# Substitutions in a minibinder against acylphosphatase

The target is acylphosphatase from the DPANN group.

Target sequence: MKKAMKIFIFGTVQGVFFRKYIKDSADKVGVKGFVRNKEDGSIEIVVEGNSKEVNDMVELCKQGPPHSQIRRVDFLDEKFQGLSGFKILRF

Starting binder sequence: SVENMTDADLDRGLDEWMKVIEANGVTFYDVMEYLGENGYHSDHARMKHMPEAIAAVKAAKAAQ

Predicted complex (target, then binder):
Amino acid sequence: MKKAMKIFIFGTVQGVFFRKYIKDSADKVGVKGFVRNKEDGSIEIVVEGNSKEVNDMVELCKQGPPHSQIRRVDFLDEKFQGLSGFKILRF
Amino acid sequence: SVENMTDADLDRGLDEWMKVIEANGVTFYDVMEYLGENGYHSDHARMKHMPEAIAAVKAAKAAQ
Repeated sequence: MKKAMKIFIFGTVQGVFFRKYIKDSADKVGVKGFVRNKEDGSIEIVVEGNSKEVNDMVELCKQGPPHSQIRRVDFLDEKFQGLSGFKILRF
Repeated sequence: SVENMTDADLDRGLDEWMKVIEANGVTFYDVMEYLGENGYHSDHARMKHMPEAIAAVKAAKAAQ
């Protein structure tokens, strides 16, 4: 069953090392989508895949890299779009 | 110098350090664990201390 989610992570989370963790996690579980910094200091992540892959990715996002300081994670259901690959967006 | 790196410089720098991490038979996760344990929490601090982190993780793995 295909599923899509938008995830917002708040904390000391912006940076290339955090985004690398997200990219590696997405590639490992096999989800598509993207990650980008938001102007409010959060990270926005969009993920698409089957339900198990998306759920596994959600758990990795909640965990964060070692010693991360995540204060809050918000989730929204999203419309499946059929995105290809997982990308770090820098704009 | 590391403190002058832009985000683009940091991105490219991390890509290059990933090659060194792989060549040394260690993982990104273990390197991040070392960096965090030693208080290196910013991108610039992490980048500056990457050689130290790789060496330490490699030495710890060799002792197993």

All structures and binding outcomes here are computed predictions, with no experimental measurement behind them.

Step 1. Is the binder with Met18 to Glu and Gly36 to Thr predicted to outperform the starting design? Prediction: No, it underperforms by a wide margin. Originally, Met18 in the binder's first helix rests against target Lys20, while Gly36 in its second helix grazes target His67. The variant cannot be placed reliably on the target. Glutamate might pair with lysine, but it gives up nonpolar surface; either substitution could be responsible. The starting design remains the running best.

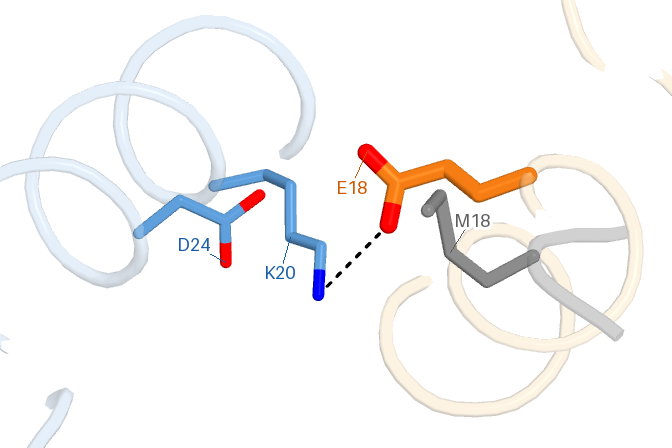
Met18 to Glu near target Lys20 and Asp24, with the old side chain gray, the new one orange and target residues blue. Dashes in these pictures mark polar contacts in a single prediction; some don't hold up in repeat predictions, and the text doesn't count them.

Step 2. Is predicted binding preserved with Glu37 to Met and Asp43 to Ile? Prediction: No, it is greatly reduced. Binder Glu37 lies against target His67. Asp43, in the binder's third helix, contacts target Gly15 and Phe17 and hydrogen-bonds to the backbone of Val16. With both carboxylates replaced by nonpolar groups, no dependable binding arrangement emerges, and this step alone cannot apportion the loss.

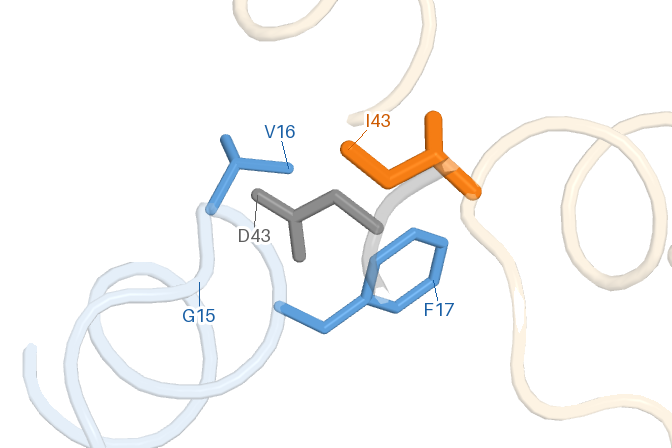
Asp43 to Ile beside target Gly15, Val16 and Phe17.

Step 3. Do Leu14 to Ile and Asp43 to Lys render the binder less effective in the model? Prediction: Yes, far less effective. Leu14, in the binder's first helix, nestles against target Val16, Phe17 and Lys20. Isoleucine moves the side chain's branch toward the backbone, and lysine cannot accept the hydrogen bond that Asp43 does. Either might explain why the variant finds no convincing placement.

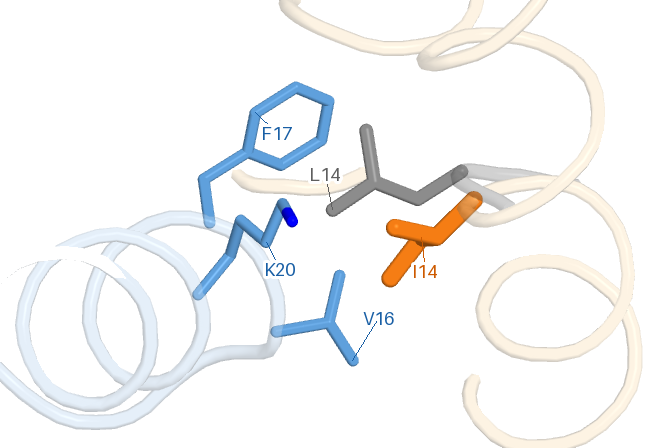
Leu14 to Ile, overlaid on the earlier design's pose, with target Val16, Phe17 and Lys20.

Step 4. If Leu14 to Phe and Asp43 to Asn were made, would you expect a stronger or weaker binder? Prediction: Much weaker. Asparagine keeps aspartate's shape without its charge, while phenylalanine brings a rigid ring to the spot where leucine meets target Val16, Phe17 and Lys20. Crowding is plausible, but the complex is too uncertain to show new contacts.

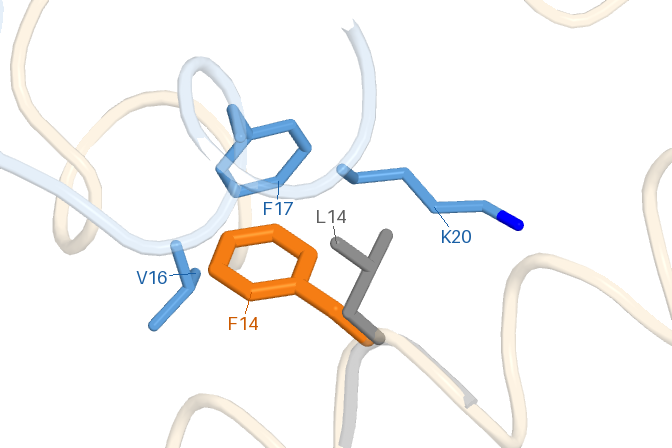
Leu14 to Phe, overlaid on the earlier design's pose, with target Val16, Phe17 and Lys20.

Step 5. Does the variant with Tyr29 to Trp and Met32 to Phe outperform the running best in predicted binding? Prediction: No, it underperforms. Both positions lie in the binder's second helix. Tyr29 contacts target Pro66, whereas tryptophan reaches Tyr21, Asp24 and Lys28 instead. Binder position 32 keeps target Phe17 but trades Pro66 for Tyr21 and Pro65. Both larger side chains thus leave Pro66, and their new contacts apparently fail to compensate.

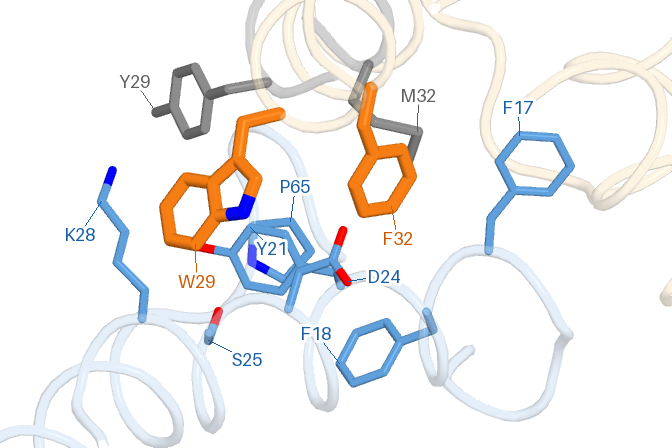
Met32 to Phe and Tyr29 to Trp, with target residues including Phe17, Tyr21, Asp24, Lys28 and Pro65.

Step 6. Could Asp7 to Lys and Asp43 to Pro cost the binder some of its predicted grip? Prediction: Yes, the grip loosens sharply. Asp7, in the binder's first helix, only brushes target Val16, while Asp43 bonds to that residue's backbone. The variant has no well-defined bound position. Proline removes the hydrogen-bonding side chain and may distort the third helix, though the charge reversal at position 7 could also contribute.

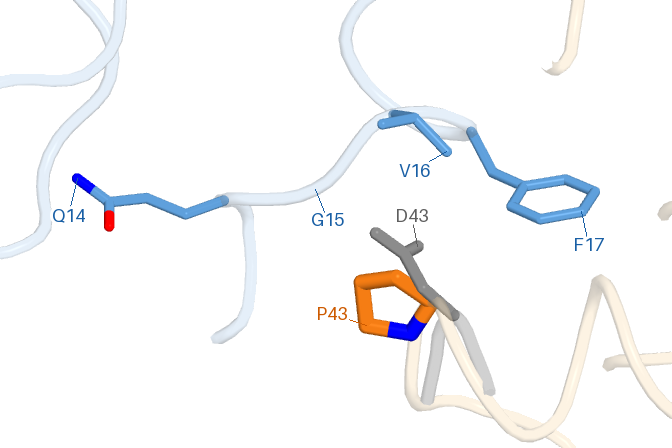
Asp43 to Pro, overlaid on the earlier design's pose, with target Gln14, Gly15, Val16 and Phe17.

Step 7. Is it correct to say that Leu14 to Phe alone beats the running best in predicted binding? Prediction: No, it falls far short. Leucine's fit against target Val16, Phe17 and Lys20 gives way to a complex with no reliable geometry. This substitution suffices for a loss like that of step 4, suggesting that the ring is too bulky or the wrong shape for this patch.

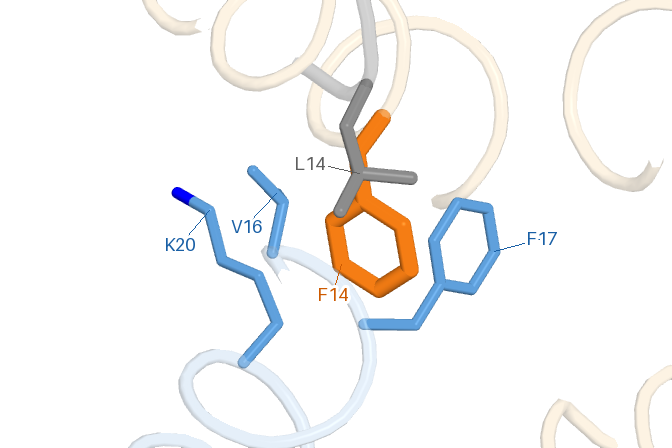
Leu14 to Phe beside target Val16, Phe17 and Lys20.

Step 8. Is modelled binding preserved with Asp43 to Leu and Met50 to Ile? Prediction: No, it drops steeply. Both original residues reach from the binder's third helix to target Phe17. Leucine cannot reproduce aspartate's hydrogen bond, and isoleucine is shorter and less pliable than methionine. Packing around the ring may suffer, but there is no trustworthy complex in which to check.

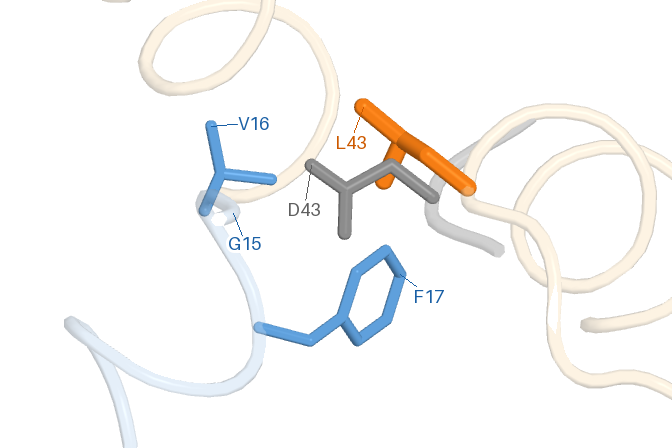
Asp43 to Leu, overlaid on the earlier design's pose, with target Gly15, Val16 and Phe17.

Step 9. Does Asp43 to Ile alone render the binder less effective in the model? Prediction: No, it is about equally effective. Isoleucine merely skims target Val16, losing aspartate's packing and hydrogen bond, and binder Leu10 leaves Val16. Gains elsewhere may compensate: binder Asp11 and Asp15 form salt bridges with target Lys20, and binder Met18 reaches target Asp24. Asp43 therefore appears replaceable, which implicates Glu37 to Met, alone or in combination, in step 2. The running best is unchanged.

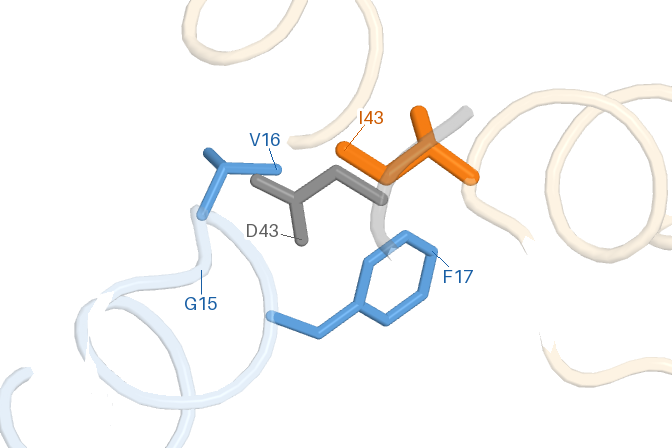
Asp43 to Ile with target Gly15, Val16 and Phe17.

Step 10. If Glu37 to Asp were made, would you expect a stronger or weaker binder? Prediction: Much stronger. Where glutamate simply leans on target His67, aspartate forms hydrogen bonds with it, including one involving backbone. Being one methylene shorter probably positions the same charge better against this target loop. Binder Asp11 and Asp15 also gain salt bridges to target Lys20, and binder Met18 meets target Asp24, although Asp11 loses its packing against target Arg90. Those gains also appeared in step 9 without net benefit, pointing to the His67 bonds as the likelier cause. This variant becomes the running best.

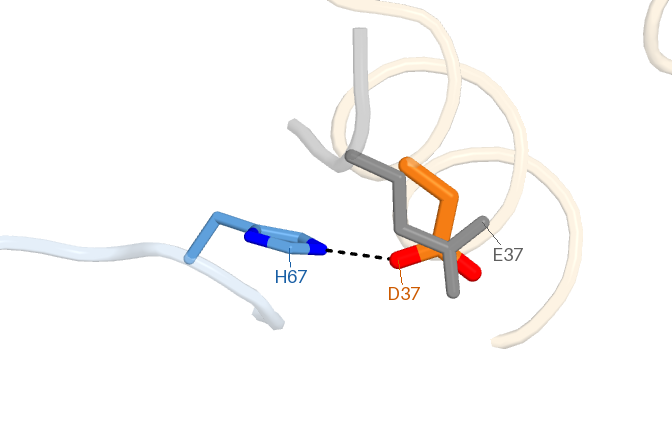
Glu37 to Asp beside target His67.

Step 11. Does the variant with Met32 to Leu and Glu33 to Lys outperform the running best in predicted binding? Prediction: Yes, it outperforms. In the running best, Met32 touches target Phe17, Pro65 and Pro66; leucine exchanges Pro65 for Tyr21. Position 33 stays against Pro66. Nearby, binder Phe28 gains target Asp24, while binder Tyr29 loses target Tyr21. Leucine may suit the aromatic surface while keeping the proline contact that phenylalanine lost in step 5, but neither substitution is tested alone. Both carry forward.

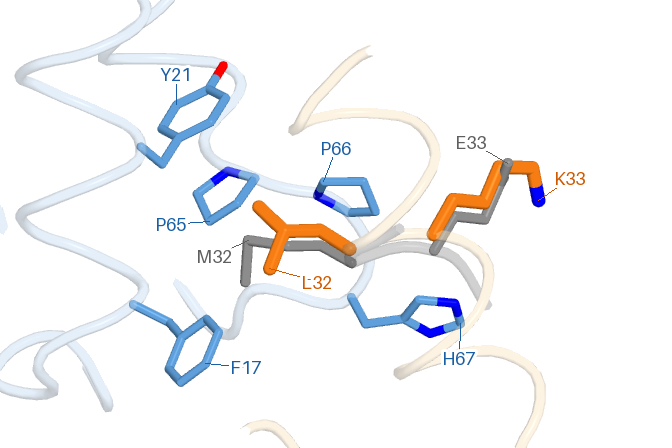
Met32 to Leu and Glu33 to Lys with target Phe17, Tyr21, Pro65, Pro66 and His67.

Step 12. Could Lys33 to Tyr and Asp37 to Trp cost the binder some of its modelled grip? Prediction: Yes, a great deal of it. Tyrosine keeps target Pro66 and adds His67, but tryptophan makes only glancing contact with His67 and loses aspartate's hydrogen bonds. That fits a preference for a small polar group at position 37, although tyrosine may share responsibility.

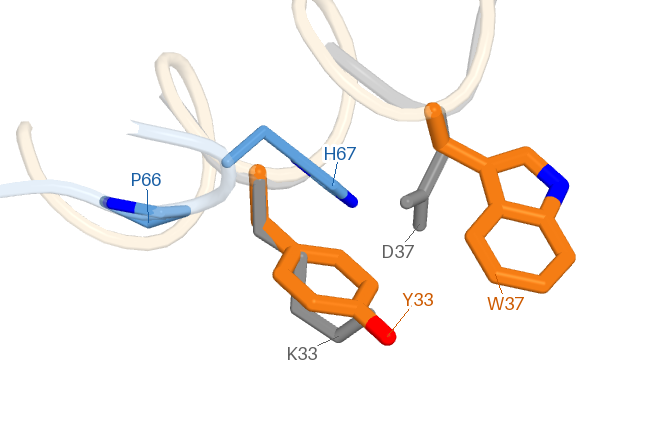
Lys33 to Tyr and Asp37 to Trp beside target Pro66 and His67.

Step 13. Is it correct to say that Lys33 to Leu with Arg46 to Lys beats the running best in predicted binding? Prediction: Yes, it comes out ahead. Each position keeps its partner, target Pro66 for 33 and target Phe17 for 46, while binder Asp43 gains a hydrogen bond to the Phe17 backbone. Leucine may match the nonpolar proline ring better, and the smaller lysine may let the third helix settle, but their effects cannot be separated. Both join the running best.

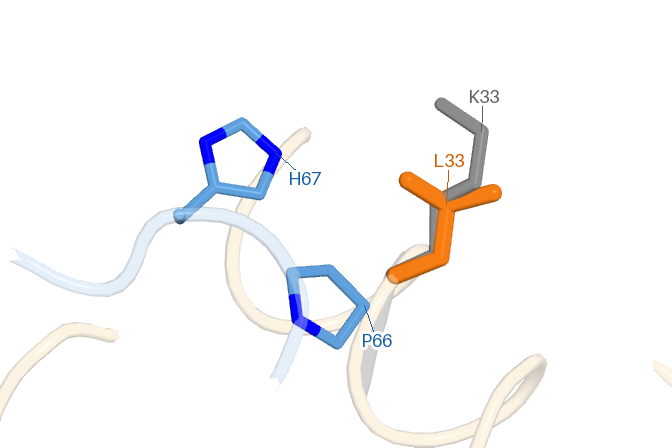
Lys33 to Leu beside target Pro66 and His67.

Step 14. Is predicted binding preserved with Asp11 to Glu? Prediction: Yes, essentially preserved. From the binder's first helix, Asp11 forms salt bridges with target Lys20 and Arg90 and lies against the latter. The longer glutamate pairs with target Arg19 and Arg90 and touches Val16, while binder Asp7 loses its bridge to Arg19. This looks like a roughly even exchange, and the running best keeps Asp11.

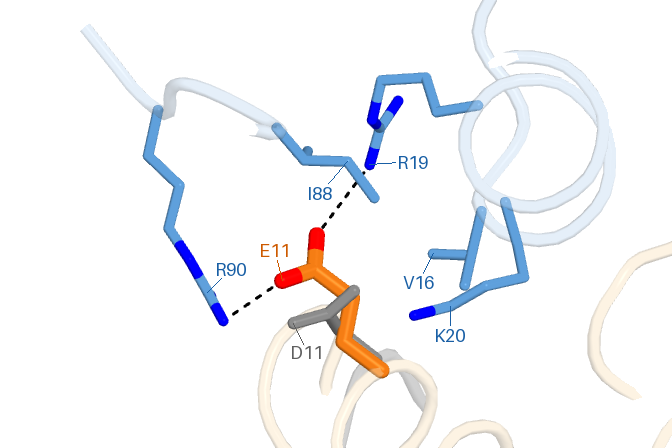
Asp11 to Glu with target Val16, Arg19, Lys20, Ile88 and Arg90.

Step 15. Does Phe28 to Val render the binder less effective in the model? Prediction: Yes, far less effective. Phe28, in the binder's second helix, spans Phe17, Lys20, Tyr21 and Asp24 along a target helix. Valine, apparently too short, makes no lasting contact. The losses spread: binder Asp11, Met18 and Leu32 part from target Lys20, Asp24 and Tyr21, respectively, suggesting that the ring helps seat the wider interface.

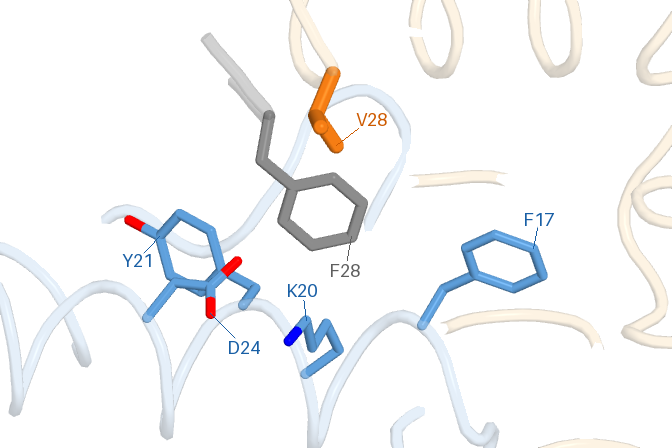
Phe28 to Val with target Phe17, Lys20, Tyr21 and Asp24.

Step 16. If Leu14 to Ser and Leu33 to Thr were made, would you expect a stronger or weaker binder? Prediction: Weaker. Serine retains target Phe17 and Lys20 but loses Val16, while threonine stays on target Pro66. Binder Asp7, Met18 and Leu32 also lose target Arg19, Lys20 and Phe17, respectively. Both new side chains are smaller and more polar, so either may reduce the nonpolar surface buried.

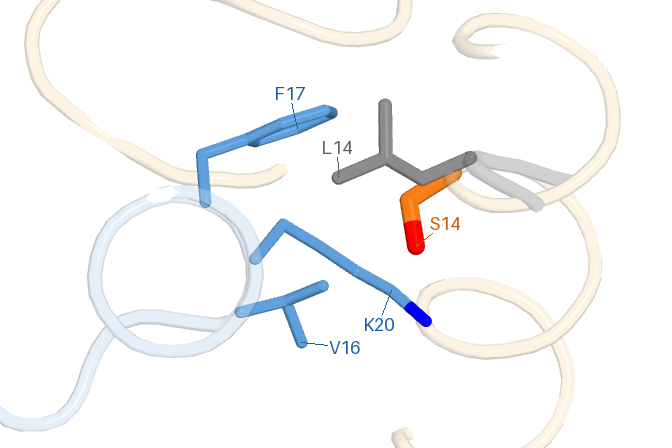
Leu14 to Ser beside target Val16, Phe17 and Lys20.

Step 17. Does the variant with Leu14 to Val and Lys46 to Glu outperform the running best in predicted binding? Prediction: No, it underperforms severely. Valine has less reach than leucine toward target Val16, Phe17 and Lys20, and suits a helix less well. Glutamate reverses the charge of a side chain lying against Phe17. With no credible bound arrangement, the cause remains unresolved.

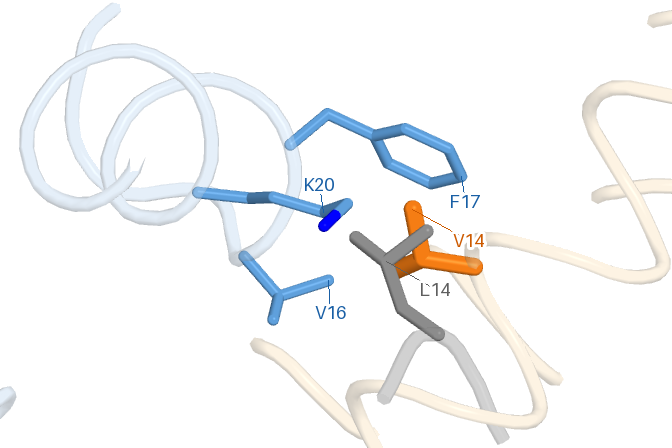
Leu14 to Val beside target Val16, Phe17 and Lys20.

The overall best is the design from step 13, which differs from the start by Met32 to Leu, Glu33 to Leu, Glu37 to Asp and Arg46 to Lys. Its predicted binding is far better than the starting design's, and its interface is modelled with confidence.

Final binder sequence: SVENMTDADLDRGLDEWMKVIEANGVTFYDVLLYLGDNGYHSDHAKMKHMPEAIAAVKAAKAAQ

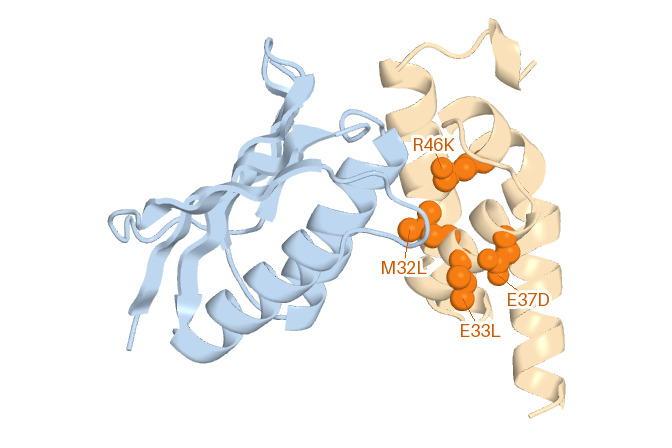
The whole final complex, with the target pale blue, the binder pale orange and side chains that differ from the start as orange spheres.

Against this target, the predictions favor a largely nonpolar cradle around Phe17, formed by binder Leu14, Phe28, Leu32, Met47 and Met50 and flanked by Asp43 and Lys46. Leucine at 14 and a large ring at 28 have the clearest support. At the target's loop, they favor binder Tyr29, Leu32 and Leu33 against Pro66, though only paired substitutions test these, and above all a short, hydrogen-bonding aspartate at 37 facing target His67. Binder Asp7, Asp11 and Asp15 complement target Arg19, Lys20 and Arg90, with glutamate serving about as well at 11. Binder Asp43 bonds to the target backbone at Val16 and Phe17, although isoleucine is tolerated there in the starting design.

The predictions argue most directly against phenylalanine at binder position 14 and valine at 28. Paired substitutions also counsel against smaller or beta-branched residues at 14, larger aromatics at 29 and 32 together, and long or bulky nonpolar side chains at 37.